# Residue replacements in a nanobody against a Tegunavirus Acb2/Tad1 protein

The target was the Acb2/Tad1 hairpin domain-containing protein from Tegunavirus.

Target sequence: MIEDIKGYKPHTDQKIETVNRIKSLEVELDKLFTEIETELVNEWSIIHAMDESPEADAAFDDNSERYRQVATAKERLKEASMWACRAVFRPTESY

Starting nanobody, numbered sequentially along the chain: QVQLVESGGGLVQAGGSLTLSCVASGRTDGITIMGWFRQAPGKEREFVAAISMKSDVINYADSVKGRFTISRDDAKNTVYLQMNSLKPEETAVYYCAAMFGRPRRSKGEPNRYWGQGTQVTVSS

Folding the sequences together gives this model.
Amino acid sequence: MIEDIKGYKPHTDQKIETVNRIKSLEVELDKLFTEIETELVNEWSIIHAMDESPEADAAFDDNSERYRQVATAKERLKEASMWACRAVFRPTESY
Amino acid sequence: QVQLVESGGGLVQAGGSLTLSCVASGRTDGITIMGWFRQAPGKEREFVAAISMKSDVINYADSVKGRFTISRDDAKNTVYLQMNSLKPEETAVYYCAAMFGRPRRSKGEPNRYWGQGTQVTVSS
């Protein structure tokens, strides 16, 4: 049975193509998140050497929270990609 | 509390190589970034390299890019700094550094930690 008939490709080839697109987009978005994380690590290199002060403490707290946020985004991206790929194949279908 | 202990310093000829180690102990699960700073006599402490403890993100100071490599071994709670092609101007005390992140930081606990330092001397 053919569920997708675009370009006369077999059903399995179209599913593989879709999964490859999902993985490609995941890689590109992870690169952007990594750029954000890199800036936070660079910011840390400056903040860590600051003299102790309320300003330094606030900068550390802000940096730490934003680091947590981007780390979470990267994990959720992996999870989203995984579930989307699973949805492309039937539960009993191997990929 | 977190303790950082550096090792691996010493005397090396210009162009030589040296590996520094930093072992973290205590409440290490709250550490988010670790790295290395150095301080030459009469100068301010300067950044050398950093590594994210949650990902593969690494940052190097421009002056050491391509010659130094930071890495980690999570099983040993250890961060390494491999220093190649060493120059006399890199003579300094090298300090391990760590950031303790929210929410794992307790009230009153420091948000940053320093090791005691290890001397690196590069002779011409």

All structures and binding outcomes described here were computed predictions, not measurements.

## T32D/N111R

This mutant was predicted to bind more tightly than the starting nanobody and became the parent. In the binder's CDR3, Asn111 had touched only target Phe60, whereas the longer, positive arginine also formed salt bridges with target Asp57 and Asp61. In CDR1, Asp32 kept threonine's contacts with target Tyr67. The main contact changes lay at position 111, but neither replacement was tested alone.

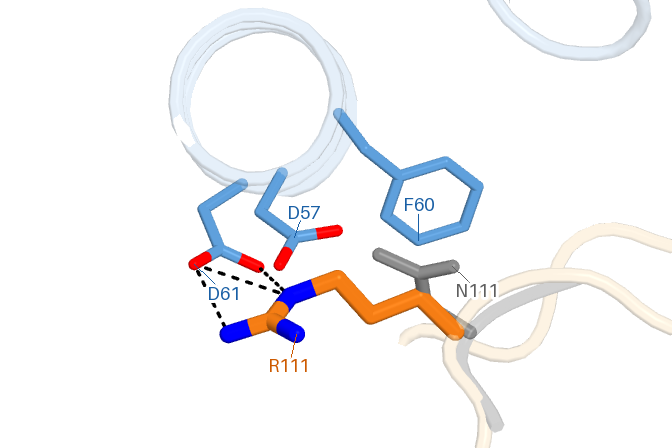
N111R beside target Asp57, Phe60 and Asp61, with the old side chain in gray, the new one in orange and target residues in blue. Dashes in these pictures mark polar contacts in a single prediction; some don't hold up in repeat predictions, and the text doesn't count them.

## S52D/V57N

Predicted binding was greatly reduced, and the parent was kept. Binder Ser52, in CDR2, had hydrogen-bonded to target Glu37 and Tyr67; aspartate put a negative charge beside that glutamate. Binder Val57 had rested against target Glu37, Thr38 and Val41, a surface that asparagine hardly engaged. Charge repulsion and lost nonpolar contact may both have contributed.

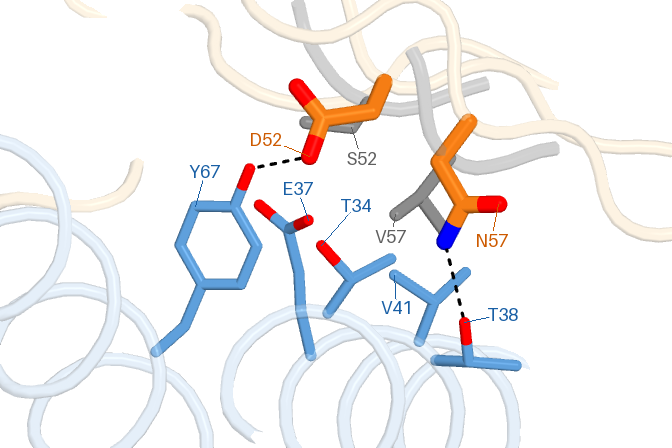
S52D and V57N with target Thr34, Glu37, Thr38, Val41 and Tyr67.

## G101A/R112E

This CDR3 mutant was predicted to bind worse and was set aside. Binder Ala101 gained contact with target Tyr67 and Arg68. Glu112 hydrogen-bonded to target His48 but lost arginine's salt bridge to Asp57 and its bonds to the target backbone at Ile47 and Met50. Those losses plausibly outweighed the gains.

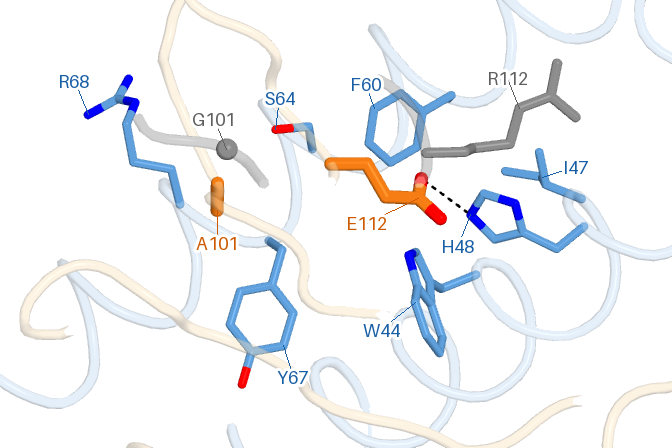
G101A and R112E with target residues including Ile47, His48, Phe60, Tyr67 and Arg68.

## S52Y/S55G

Replacing both CDR2 serines gave weaker predicted binding, so the parent stood. Binder Tyr52 lay against target Glu37 and Tyr67 without serine's hydrogen bonds, and Gly55 gave up a bond to Glu37. Binder Asp32 also lost its hold on Tyr67, suggesting that the bulky ring disturbed its surroundings, although the two effects could not be separated.

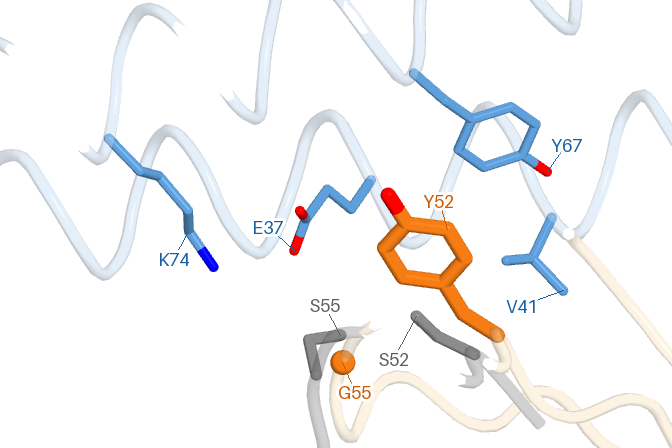
S52Y and S55G near target Glu37, Val41, Tyr67 and Lys74.

## N59L

Predicted binding was improved, and this mutant became the parent. In the binder's CDR2, Asn59 had hydrogen-bonded to target Asn42. Leucine instead settled against both Asn42 and Val41, while binder Val57 lost contact with the latter. Covering the target's nonpolar valine with leucine was probably worth more than a hydrogen bond that water could also supply.

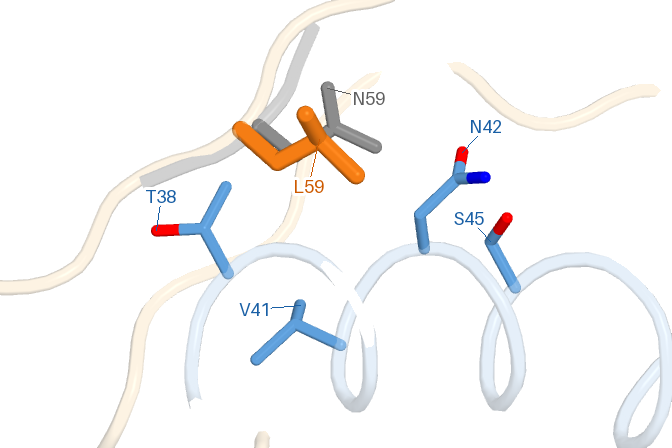
N59L with target Thr38, Val41, Asn42 and Ser45.

## R111L

Predicted binding was essentially unchanged, and the parent retained Arg111. Leucine still lay against target Asp57 and Phe60 but could not form the salt bridges to Asp57 and Asp61. Those charge pairs therefore seemed dispensable when nonpolar contact remained, perhaps because pairing charges means stripping water from them.

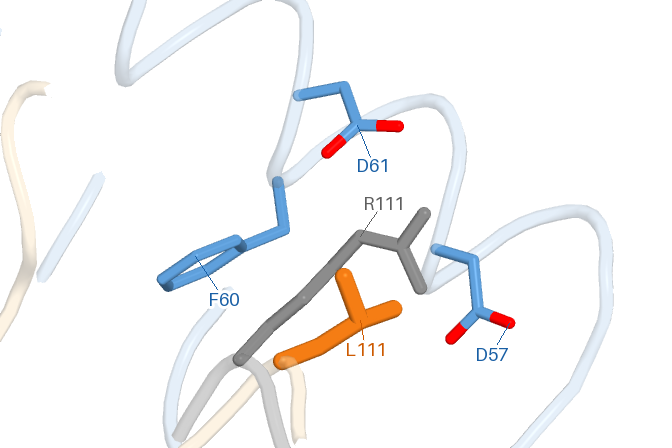
R111L beside target Asp57, Phe60 and Asp61.

## S55D/L59G

The mutant was predicted to bind more weakly and was dropped. Without a side chain, binder Gly59 only grazed target Val41 and Asn42. Binder Asp55 traded a hydrogen bond to target Glu37 for a salt bridge with target Lys74, while sitting near Glu37's like charge. Losing the leucine was a likely cause, though this pair alone could not establish it.

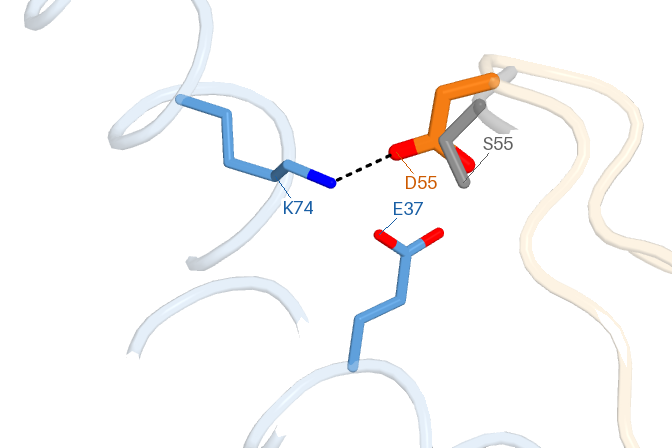
S55D with target Glu37 and Lys74.

## M99R/R111Q

These CDR3 replacements left predicted binding about the same and were not adopted. Binder Arg99 preserved methionine's contacts with target Trp44, Phe60 and Ser64, lost Tyr67 and added a hydrogen bond to Asn63. Binder Gln111 stayed on target Phe60, with a hydrogen bond to Asp61 in place of the salt bridges. The replacements may each have been neutral, or may have offset one another.

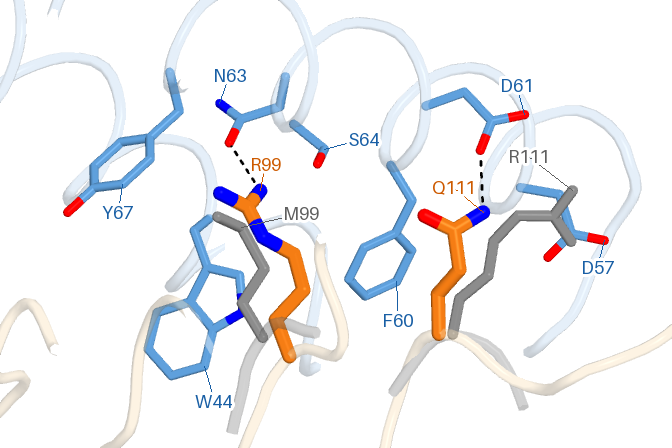
M99R and R111Q with target residues including Trp44, Phe60, Asp61 and Asn63.

## R112E

On its own, this replacement was predicted to make binding far worse, and it was rejected. Binder Arg112 had bonded to the backbone of target Met50 and paired with Asp57, roles that a negative carboxylate cannot fill. Glutamate found hydrogen bonds to target Trp44 and His48, but binder Ala97 and Tyr113 lost their contacts with His48, so the disturbance appeared to spread.

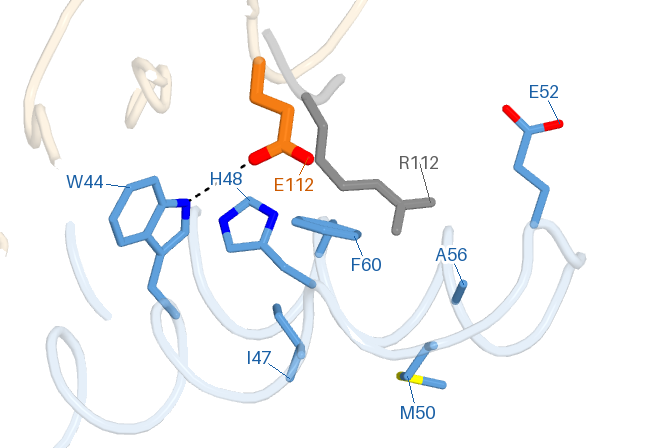
R112E amid target residues including Trp44, His48, Met50 and Phe60.

## S55D/F100N

The mutant was predicted to bind about as well as the parent, which was retained. Binder Asp55 again lay near target Glu37 and paired with Lys74, with repulsion and attraction possibly cancelling. In CDR3, Phe100 had made no lasting contact, and asparagine merely brushed target Ser64. Tolerance of Asp55 here pointed to L59G as the liability in S55D/L59G.

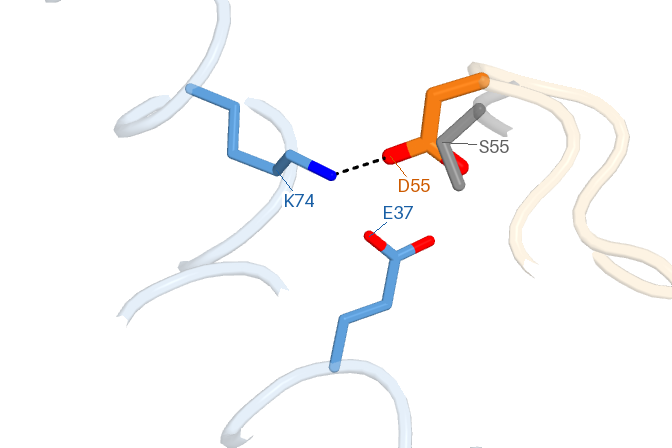
S55D near target Glu37 and Lys74.

## R112S

Predicted binding was sharply reduced, and the binder kept Arg112. Serine touched and hydrogen-bonded to target His48, but no longer reached Met50, Glu52, Asp57 or Phe60. Because serine is neutral, the result suggested that losing arginine was costly even when no negative charge was introduced.

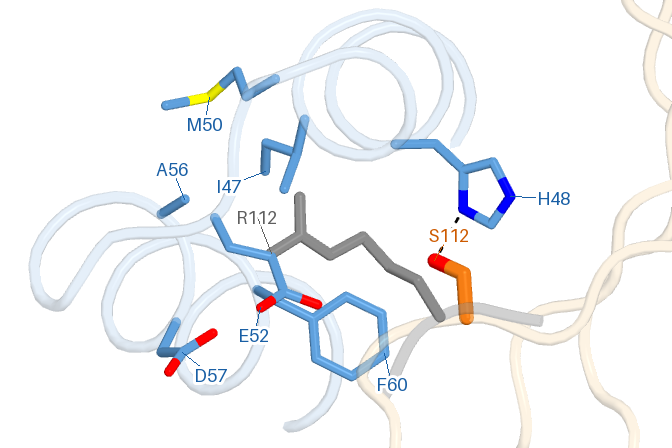
R112S with target residues including His48, Met50, Glu52, Asp57 and Phe60.

## R112Q

The glutamine mutant was predicted to bind worse and was not kept. Of arginine's contacts, only that with target His48 survived, and binder Ser52 lost its hydrogen bond to target Glu37. The penalty was milder than with serine or with glutamate alone, perhaps because a long, uncharged side chain partly imitated arginine.

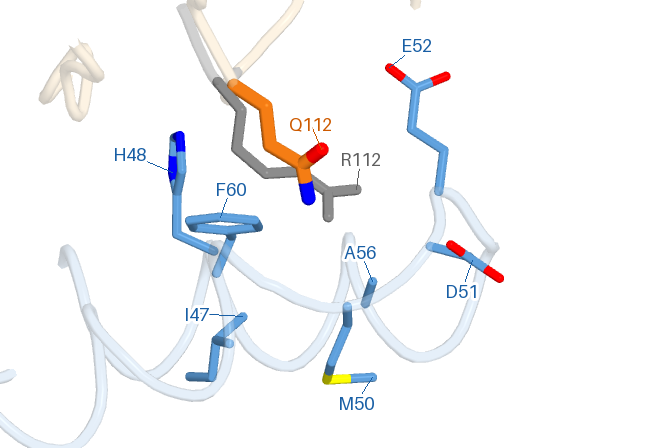
R112Q with target residues including His48, Met50, Glu52 and Phe60.

## A97Y

This mutant was predicted to bind far more weakly and was discarded. Binder Ala97, at the base of CDR3, had fitted against target Trp44 and His48. The mutant could not be placed reliably on the target, so its contacts were unknown. A tyrosine ring was probably too large for the space around alanine's methyl group.

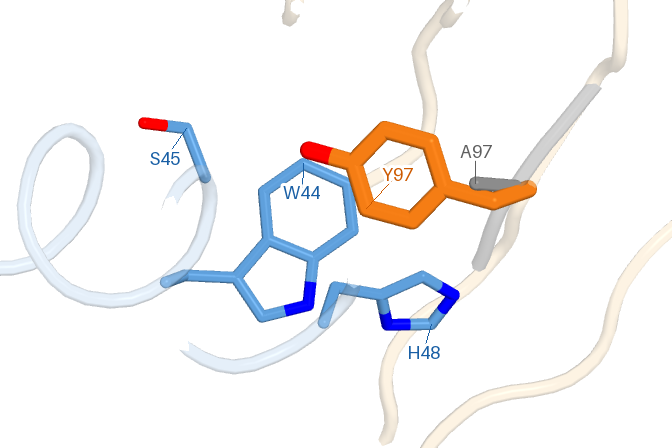
A97Y laid onto the parent's pose, with target Trp44, Ser45 and His48.

## R111D/R112F

Much weaker binding was predicted, and the parent remained. Neither new residue held a stable contact with the target, and binder Ala97 and Tyr113 lost their contacts with target His48. Removing both positive charges and adding a negative one presumably suited the acidic surface around target Asp57 and Asp61 poorly, though losing Arg112 might have sufficed.

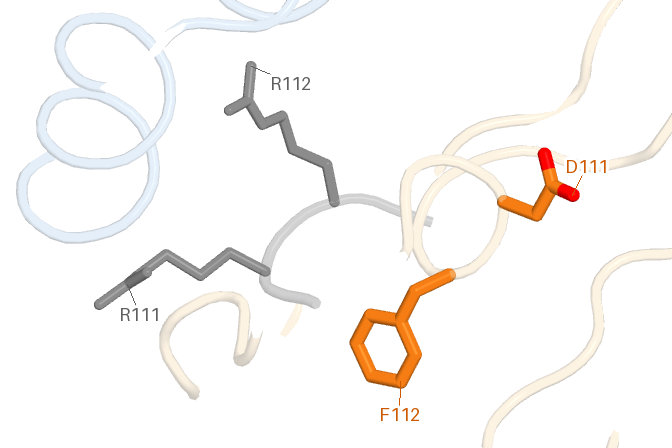
R111D and R112F with the parent laid onto the new pose, where no target residue was close enough to draw.

## K54N/A97V

Predicted binding was reduced, and neither replacement was carried forward. Binder position 54, in CDR2, only skimmed target Tyr67 with either side chain. Binder Val97 still met target Trp44 and His48, but the backbone of binder Tyr113 lost its bond to His48. Crowding by the branched valine would agree with A97Y, although K54N could not be excluded.

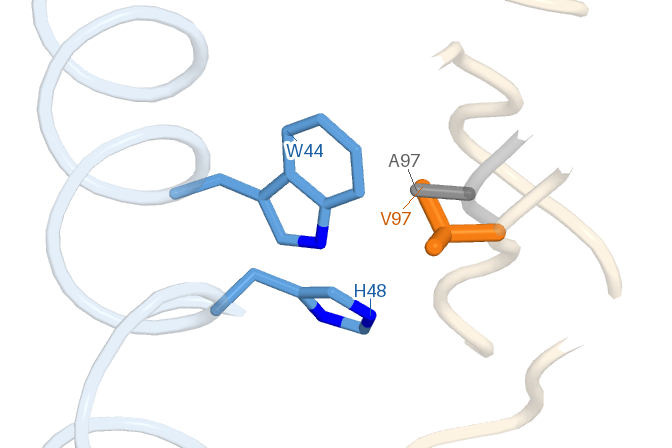
A97V beside target Trp44 and His48.

## S52A/M99R

This mutant was predicted to bind better and became the parent. Binder Ala52 gave up serine's hydrogen bonds to target Glu37 and Tyr67. Arg99 again lay along target Trp44, Phe60 and Ser64 and bonded to Asn63, as suits a hydrocarbon stem with a polar tip. Binder Gly101 and Pro103 also gained contacts with target Arg68. Since M99R had brought no gain alongside R111Q, the improvement could be assigned only to the pair.

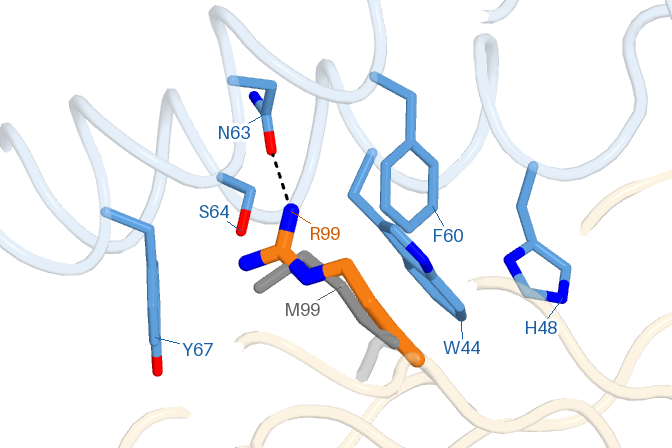
M99R with target Trp44, His48, Phe60, Asn63, Ser64 and Tyr67.

## L59H

With histidine, the nanobody was predicted to bind more weakly, so Leu59 stayed. Like the original asparagine, histidine hydrogen-bonded to target Asn42 but did not cover Val41. Binder Arg112 also lost a bond to the backbone of target Ile47. The result supported the inference that nonpolar contact mattered more than hydrogen bonding at position 59.

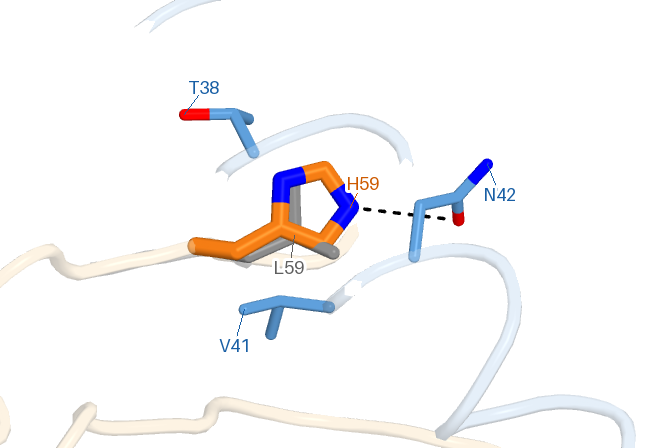
L59H with target Thr38, Val41 and Asn42.

## T32D/S52A/N59L/M99R/N111R

The best design overall carried these five replacements. It was predicted to bind far more tightly than the starting nanobody, and its interface was modelled with confidence.

Final sequence: QVQLVESGGGLVQAGGSLTLSCVASGRTDGIDIMGWFRQAPGKEREFVAAIAMKSDVILYADSVKGRFTISRDDAKNTVYLQMNSLKPEETAVYYCAARFGRPRRSKGEPRRYWGQGTQVTVSS

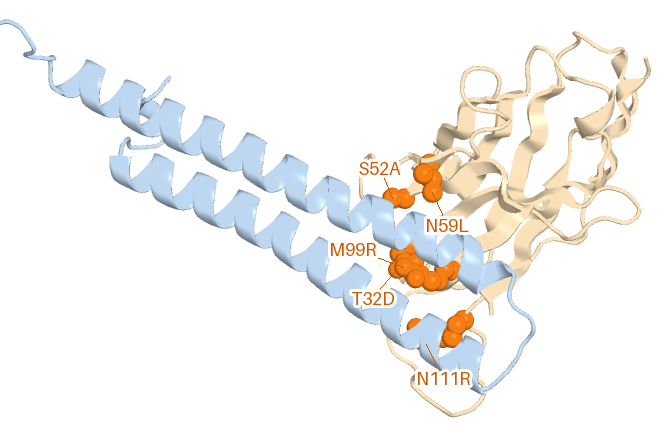
The final complex, with the target in pale blue, the binder in pale orange and side chains that differ from the start as orange spheres.

## What the target wants from a binder

The predictions favored a close fit around target Trp44 and His48, supplied by binder Ile33, Ala50 and Ala97 and the framework aromatics Phe37 and Trp114. The clearest preference was for arginine at binder position 112, lying against His48 and hydrogen-bonding to the target backbone. Every mutant that replaced it was predicted to bind worse.

At binder position 59, the predictions favored nonpolar leucine over target Val41. Arginines at 99 and 111, both touching target Phe60, were favored together with Ala52 and Asp32 respectively, although position 111 also accepted leucine.

The choices to avoid, on these predictions, were glycine or polar residues at binder position 59, side chains larger than alanine at 97 and, judging only from double mutants, an acidic or bulky residue at 52 beside target Glu37.